# Reshaping a nanobody against a helix-turn-helix protein

The starting design is a 120-residue nanobody that sits across helices and loops of its target, an HTH cro/C1-type domain-containing protein from Bacteroidota.

Target: MSTNVIKKNKTKQIRLDICSQFSRVCNMDDIDLFKKNLGKRIAQLREERGLTQPNLGALINKDFQSISRIENGHVNASGYILKQIADALKVSMNDLFDFDSTID

Starting nanobody: QVQLVESGGGLVQAGGSLRLSCAASGSTSNIYVMGWYRQAPGKQREVVATSTTEGFINYADSVKGRFTISRDNDKNTVDLQMNNLKPEDTADYYCRALLLRSGYRAERYWGQGTQVTVSS

The two are predicted to dock like this:
Amino acid sequence: MSTNVIKKNKTKQIRLDICSQFSRVCNMDDIDLFKKNLGKRIAQLREERGLTQPNLGALINKDFQSISRIENGHVNASGYILKQIADALKVSMNDLFDFDSTID
Amino acid sequence: QVQLVESGGGLVQAGGSLRLSCAASGSTSNIYVMGWYRQAPGKQREVVATSTTEGFINYADSVKGRFTISRDNDKNTVDLQMNNLKPEDTADYYCRALLLRSGYRAERYWGQGTQVTVSS
Repeated sequence: MSTNVIKKNKTKQIRLDICSQFSRVCNMDDIDLFKKNLGKRIAQLREERGLTQPNLGALINKDFQSISRIENGHVNASGYILKQIADALKVSMNDLFDFDSTID
Repeated sequence: QVQLVESGGGLVQAGGSLRLSCAASGSTSNIYVMGWYRQAPGKQREVVATSTTEGFINYADSVKGRFTISRDNDKNTVDLQMNNLKPEDTADYYCRALLLRSGYRAERYWGQGTQVTVSS
């Protein structure tokens, strides 16, 4: 069975085996990395636009603590919240998820 | 194609004032953010002040109360009035513009910089 798995699925299978012994640390690492990368990206785009966290919060009717938690990678923001953030920052959703972009 | 040209830098004694000006030319419709950044020798470039077309103005903590950004959207200029200058303000000062084209495609432009030196 292992030899018939696509290369992507083979990597996923190895991670599942490790996670079963270590409380699924591999899956939590992926989620934590995603939240941190997304939060960092939002902060970069916000700062580039000259906005404070309170400014962004006001634009989407959220307090700045909500923005801070998202930017620090502490919460999974909903798709609707992310759409509101993208609209407020005047970026496409593709740009919002472009974690590898360097802002000059 | 946007070009940013800074002016107004120079040598000033501590406690003095300078006014920096930046003019944008070229395809300047849709400039959203204009601002000033600075870089001292051996340090990372940092934001000094920014102004959006929506009227958000933000300053670095180190310059609040001493620096004032003003923007003329019709002329596509942004000025930085720097009062009560300190030796720590010595840096190259750069104008920056962020433009938003259709589909929120961002374009970013920097000026060549203007040197400010504050002597004690």

Numbering is sequential along each chain and follows no antibody scheme. CDR1 rests on target Arg49 and Lys90, CDR2 covers the stretch from target Gly50 to Leu59, and CDR3 reaches target Glu48, Lys90 and Ile103.

All structures here are computed, so read every effect on binding as predicted rather than measured. Each mutant alters the current lead, the best nanobody so far.

## Mutant 1

Binder Tyr104, in CDR3, lies against target Lys90 and Val91. What does serine in its place do?

Result: The ranking is about level, and the lead stays. Ser104 makes no steady contact, suggesting that the ring contributes little here.

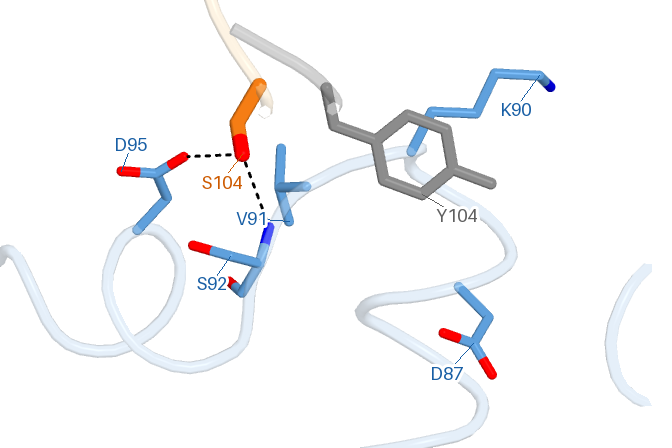
Serine (orange) in place of Tyr104 (gray), with target Asp87, Lys90 and Val91 (blue). These views use one predicted model apiece and draw its polar contacts as dashes; some don't hold up in repeat predictions, and the text doesn't count them.

## Mutant 2

Binder Thr52, in CDR2, grazes target Arg49. How does aspartate in its place fare?

Result: It ranks worse. Despite its opposite charge, Asp52 forms no salt bridge with that arginine. Binder Asn58 loses hydrogen bonds to target Gly50 and Asn55, which may explain the drop.

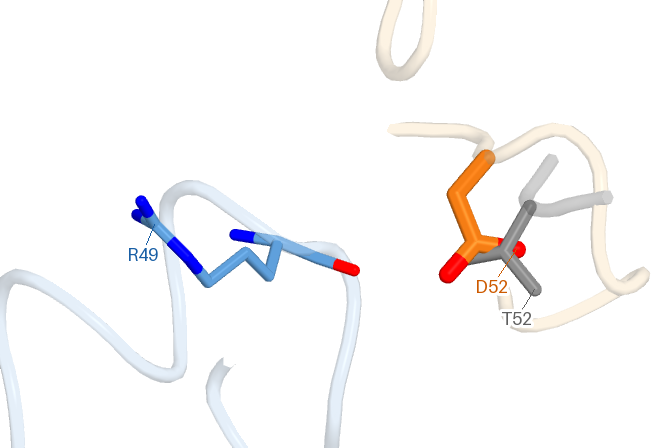
Aspartate in place of binder Thr52, with target Arg49.

## Mutant 3

What happens with serine in place of Thr50, a CDR2 residue resting on target Gly50?

Result: Predicted affinity is essentially unchanged, and threonine stays. Ser50 only brushes the glycine, so the missing methyl group seems to matter little.

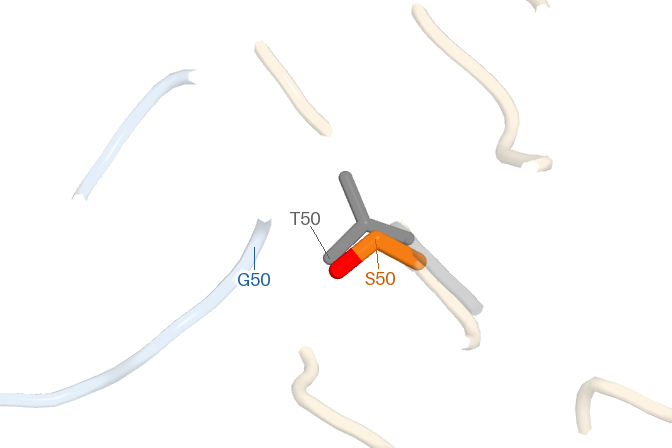
Serine in place of Thr50, with target Gly50.

## Mutant 4

What about arginine in place of Tyr104, the ring against target Lys90 and Val91?

Result: This mutant ranks better and becomes the current lead. Arg104 has no steady partner in this model, while binder Arg96 gains a hydrogen bond to the backbone of target Glu48. That bond also appears with Ser104, so the contacts leave the gain unexplained.

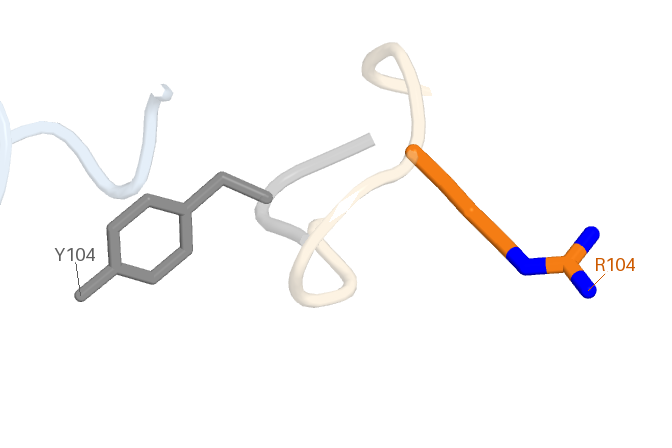
Arginine in place of Tyr104, with the old binder overlaid on the new pose and no target residue near enough to draw.

## Mutant 5

In CDR2, Phe56 covers target Leu51, Asn55 and Leu59, while binder Asn58 hydrogen-bonds to target Gly50 and Asn55. What follows from isoleucine in place of Phe56 and threonine in place of Asn58?

Result: The pair scores far below the lead, with no reliably modeled binding position. Losing the broad aromatic ring may be responsible, but this mutant cannot separate the substitutions.

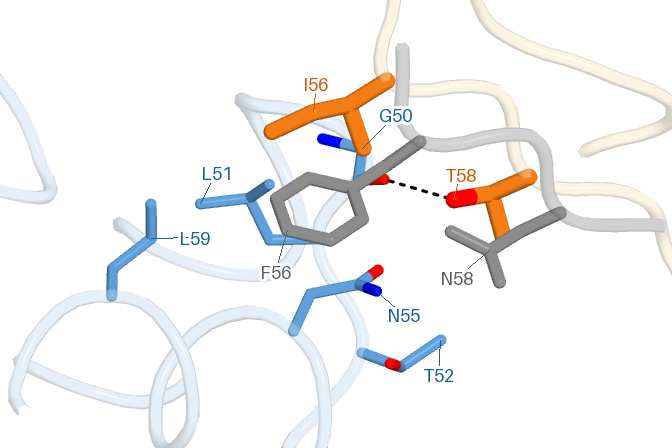
Isoleucine in place of Phe56 and threonine in place of Asn58, with target Gly50, Leu51, Asn55 and Leu59.

## Mutant 6

Binder Leu100, in CDR3, touches target Arg49 and Lys90. Does isoleucine in its place matter?

Result: Predicted affinity is higher, and Ile100 is carried forward. It keeps only the lysine contact. Branching nearer the backbone may steady the loop, though the contacts offer no clear reason.

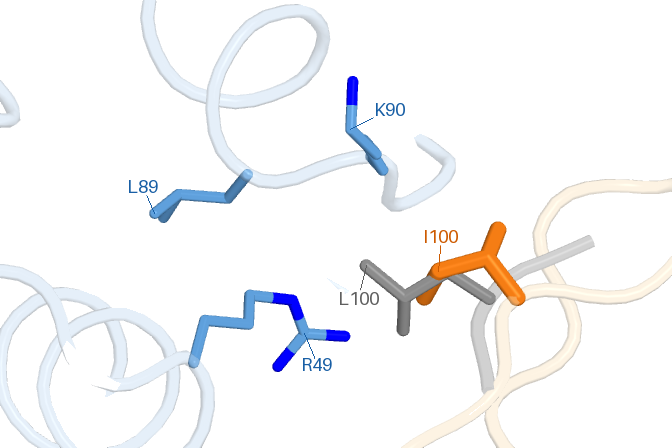
Isoleucine in place of Leu100, with target Arg49, Leu89 and Lys90.

## Mutant 7

Binder Asn58 touches target Thr52 and hydrogen-bonds to target Gly50 and Asn55. What does threonine in its place do alone?

Result: It ranks about the same, so asparagine stays. Of those contacts, Thr58 retains only the bond to the glycine backbone. This tolerance points to Ile56 as the likelier problem in mutant 5.

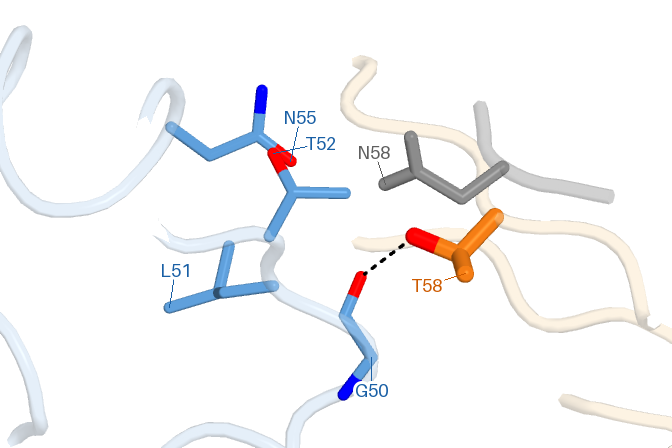
Threonine in place of Asn58, with target Gly50, Thr52 and Asn55.

## Mutant 8

Binder Arg108, in CDR3, forms a salt bridge with target Glu48 but sits near the like charge of target Arg49. How does phenylalanine in its place fare?

Result: It ranks far worse, and the model cannot place the binder with confidence. The salt bridge, impossible for phenylalanine, probably outweighs any repulsion.

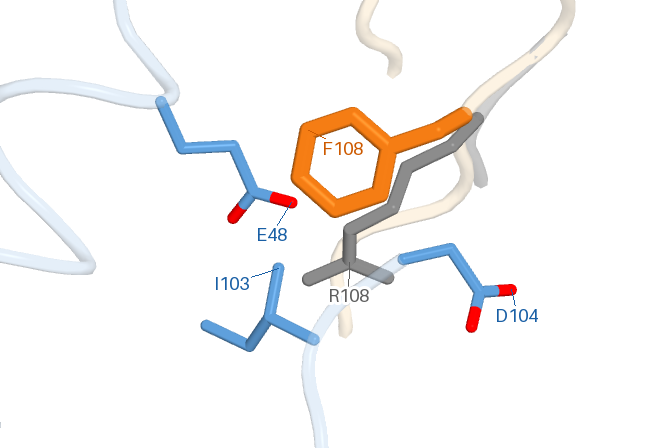
Phenylalanine in place of Arg108, overlaid on the earlier pose, with target Glu48, Ile103 and Asp104.

## Mutant 9

Binder Tyr32, in CDR1, leans on target Arg49 and Lys90. What does alanine in its place do?

Result: The substitution is expected to hurt greatly. Ala32 has no lasting target contact, presumably because a methyl group cannot reach the long side chains that the ring covers.

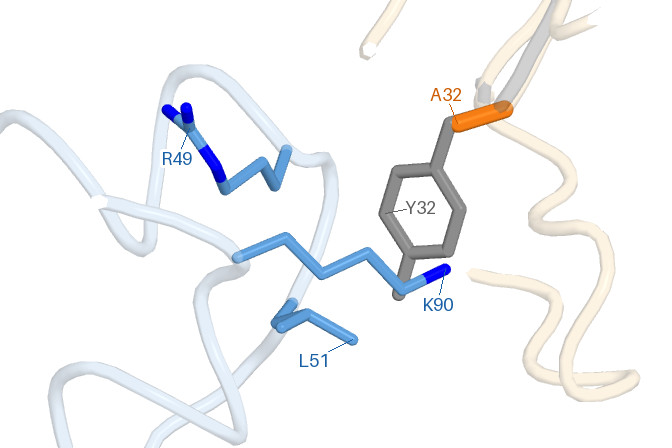
Alanine in place of Tyr32, with target Arg49, Leu51 and Lys90.

## Mutant 10

What happens with proline in place of Val33, a CDR1 residue against target Arg49?

Result: Predicted affinity is far lower. Pro33 still meets the arginine, so lost contact is no explanation. Proline restricts the backbone and lacks an amide hydrogen, which may strain CDR1.

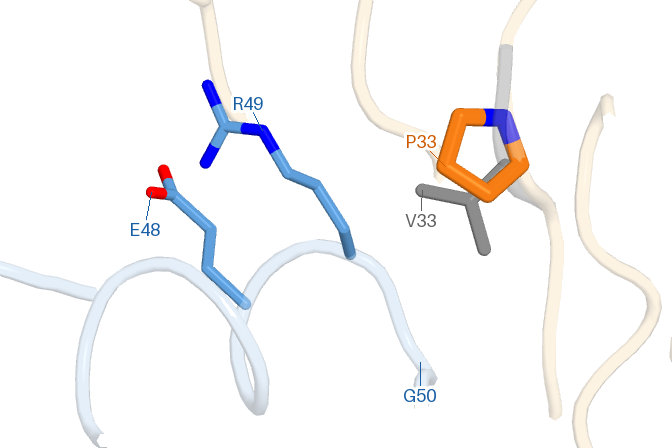
Proline in place of Val33, with target Glu48, Arg49 and Gly50.

## Mutant 11

Binder Val33 touches target Arg49, while Thr53 in CDR2 has no steady target partner. What about alanine in place of Val33 and serine in place of Thr53?

Result: The pair scores above the current lead and replaces it. Ala33 merely grazes the arginine, and Ser53 makes no steady contact. Binder Glu54 trades its salt bridge with target Lys90 for contact with target Leu59. Smaller side chains may ease the fit, but neither substitution can be credited alone.

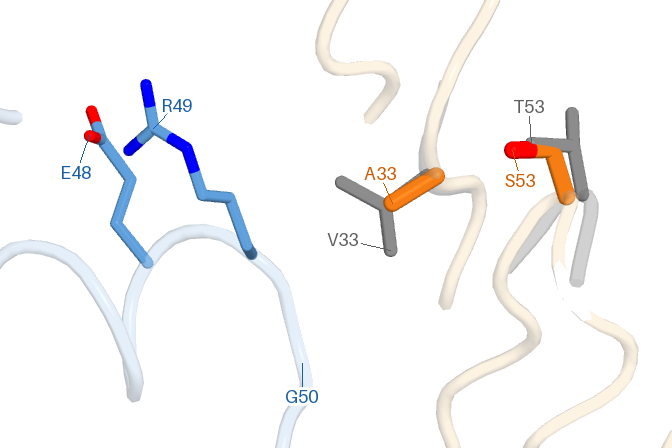
Alanine in place of Val33 and serine in place of Thr53, with target Glu48, Arg49 and Gly50.

## Mutant 12

Binder Ala33 only just reaches target Arg49. How does glutamine in its place compare?

Result: It ranks lower. Gln33 presses against the arginine, but binder Arg104 loses contacts it has by now acquired, a salt bridge with target Asp87 and packing against target Lys90. The longer side chain may nudge the binder out of position.

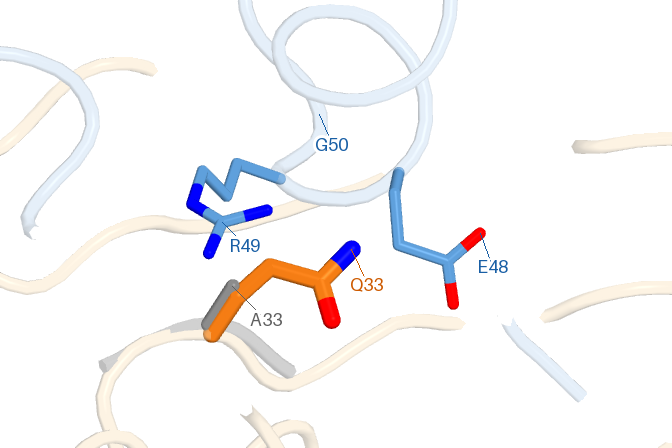
Glutamine in place of Ala33, with target Glu48, Arg49 and Gly50.

## Mutant 13

Binder Tyr32 spans target Arg49 and Lys90, and binder Asn58 bonds to target Gly50 and Asn55. What follows from tryptophan in place of Tyr32 and tyrosine in place of Asn58?

Result: This mutant ranks far worse. Trp32 keeps only the arginine contact. Tyr58 hydrogen-bonds to target Glu47 and lies along the neighboring loop, while CDR2 loses target Leu59. The larger rings seem to shift the binder, though their separate effects are unknown.

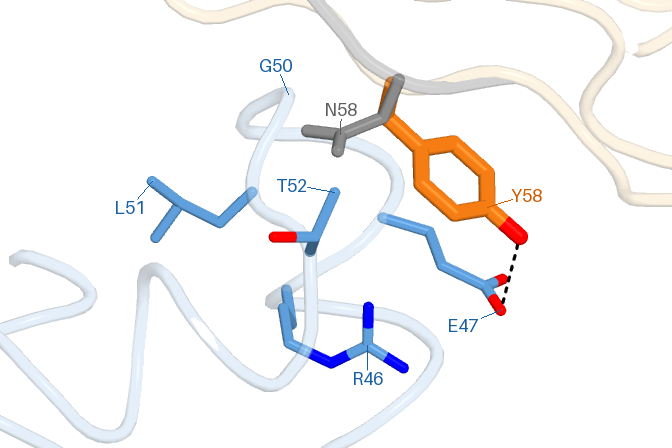
Tyrosine in place of Asn58, with the old binder overlaid on the new pose and target Glu47, Gly50, Leu51 and Thr52.

## Mutant 14

Binder Arg104 touches target Asp87, Lys90 and Val91, with a salt bridge to the aspartate and a hydrogen bond to the valine backbone. What does restoring tyrosine do?

Result: The two rank about equally, and arginine stays. Tyr104 touches the same residues without either polar bond, so ring packing may compensate. Arginine's earlier advantage apparently depends on the surrounding sequence.

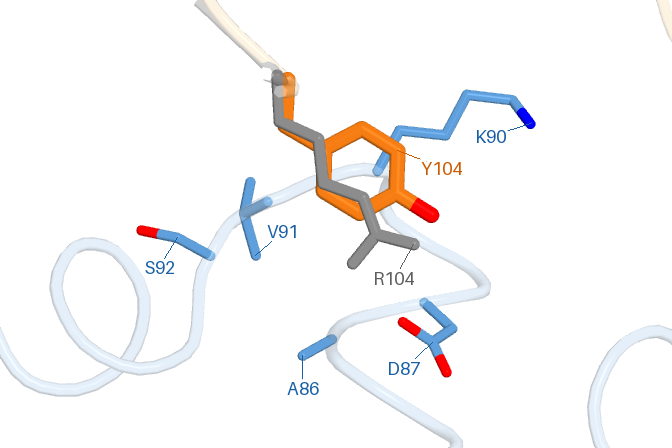
Tyrosine in place of Arg104, with target Asp87, Lys90 and Val91.

## Mutant 15

Binder Glu54 and Phe56 both meet target Leu59, and the ring also covers target Leu51 and Asn55. What about arginine in place of Glu54 and alanine in place of Phe56?

Result: Predicted affinity is far lower, and no dependable pose emerges. Alanine may leave the leucines uncovered, and arginine may repel target Lys90. Either could be responsible.

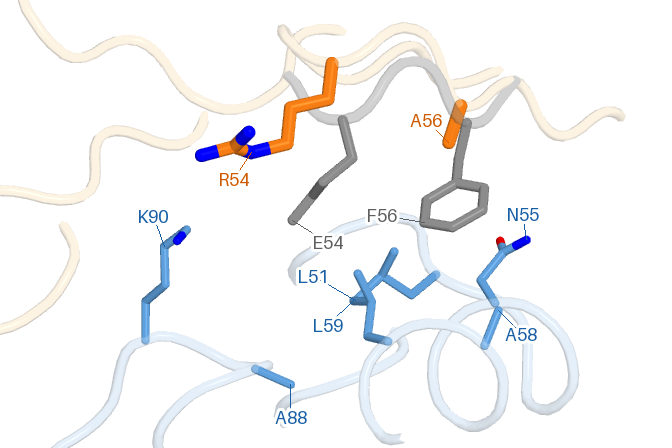
Arginine in place of Glu54 and alanine in place of Phe56, overlaid on the earlier pose, with target Leu51, Asn55, Leu59 and Lys90.

## Mutant 16

In CDR3, Ala106 brushes target Arg49, while binder Arg108 pairs with target Glu48 and touches target Ile103. How do leucine in place of Ala106 and lysine in place of Arg108 fare?

Result: They score far below the lead. Leu106 makes only glancing contacts, and Lys108 bonds to the backbone of target Asp104, leaving the glutamate. Positive charge alone seems insufficient, though leucine may share the blame.

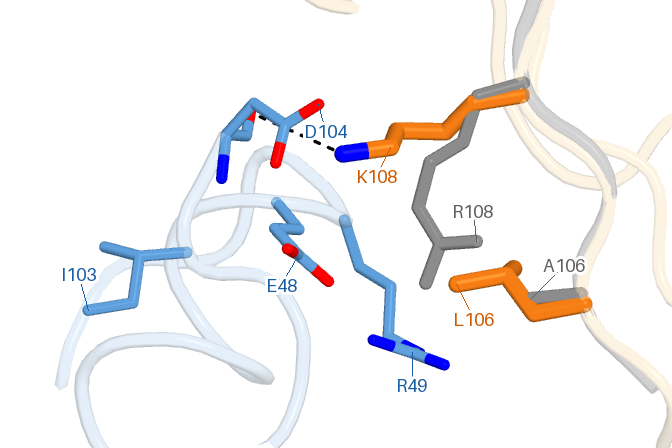
Leucine in place of Ala106 and lysine in place of Arg108, with target Glu48, Arg49 and Asp104.

## Mutant 17

What happens with histidine in place of Tyr32, the ring against target Arg49 and Lys90?

Result: It is expected to hurt. His32 keeps both partners, but its smaller, more polar ring may cover them less well.

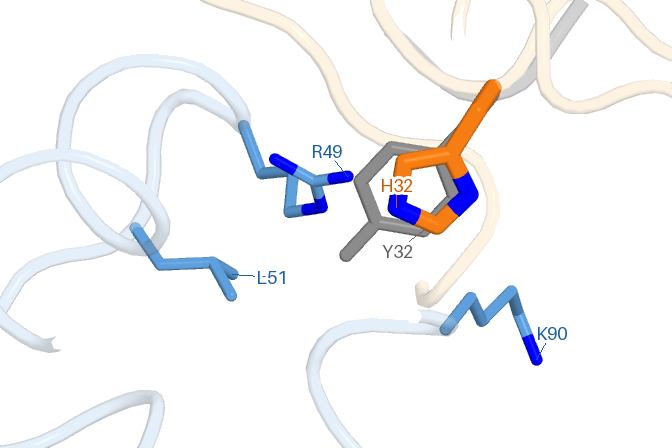
Histidine in place of Tyr32, with target Arg49, Leu51 and Lys90.

## Mutant 18

Binder Ala106 still grazes target Arg49, and binder Arg108 still pairs with target Glu48. What about asparagine in place of Ala106 and leucine in place of Arg108?

Result: The pair ranks far lower. Asn106 hydrogen-bonds to target Arg49, and Leu108 touches the glutamate without a salt bridge. Binder Arg104 also loses its bridge to target Asp87. The lost charge pairing probably outweighs the new bond.

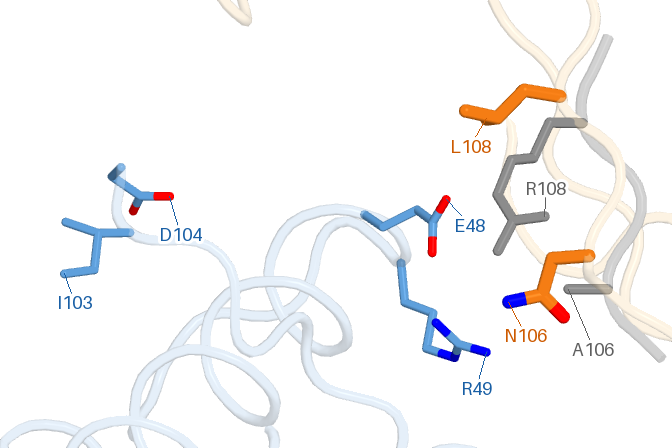
Asparagine in place of Ala106 and leucine in place of Arg108, with target Glu48, Arg49 and Ile103.

## The final design

Mutant 11 is the overall best and ranks far better than the start, with a confidently predicted interface. It carries Ala33, Ser53, Ile100 and Arg104.

Final sequence: QVQLVESGGGLVQAGGSLRLSCAASGSTSNIYAMGWYRQAPGKQREVVATSTSEGFINYADSVKGRFTISRDNDKNTVDLQMNNLKPEDTADYYCRALLIRSGRRAERYWGQGTQVTVSS

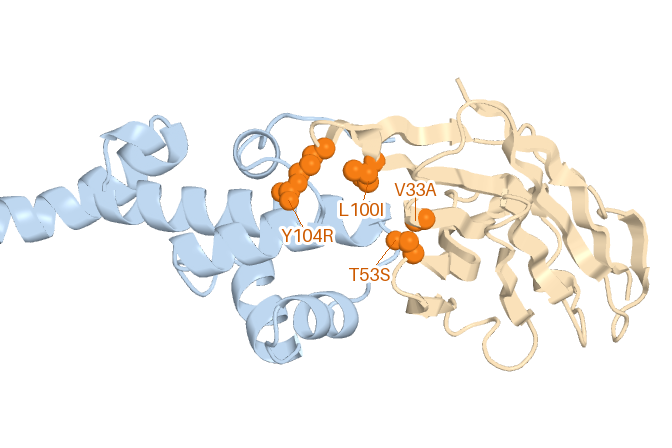
The final complex, with the target pale blue, the binder pale orange and side chains that differ from the start as orange spheres.

## What this target wants

The predictions favor tyrosine at binder position 32 across target Arg49 and Lys90, phenylalanine at 56 over target Leu51 and Leu59, and arginine at 108 paired with target Glu48. The case for Phe56 rests on double mutants. Binder Arg96 and Leu98 also meet that glutamate but are never varied.

Around this core, the models prefer isoleucine at 100 and a small alanine at 33, alongside serine at 53. They accept small polar residues at 50 and 58, and arginine or tyrosine at 104. They disfavor aspartate at 52, proline or glutamine at 33, smaller side chains at 32, enlarging 32 and 58 together, and every tested mutant that gives up Phe56 or Arg108.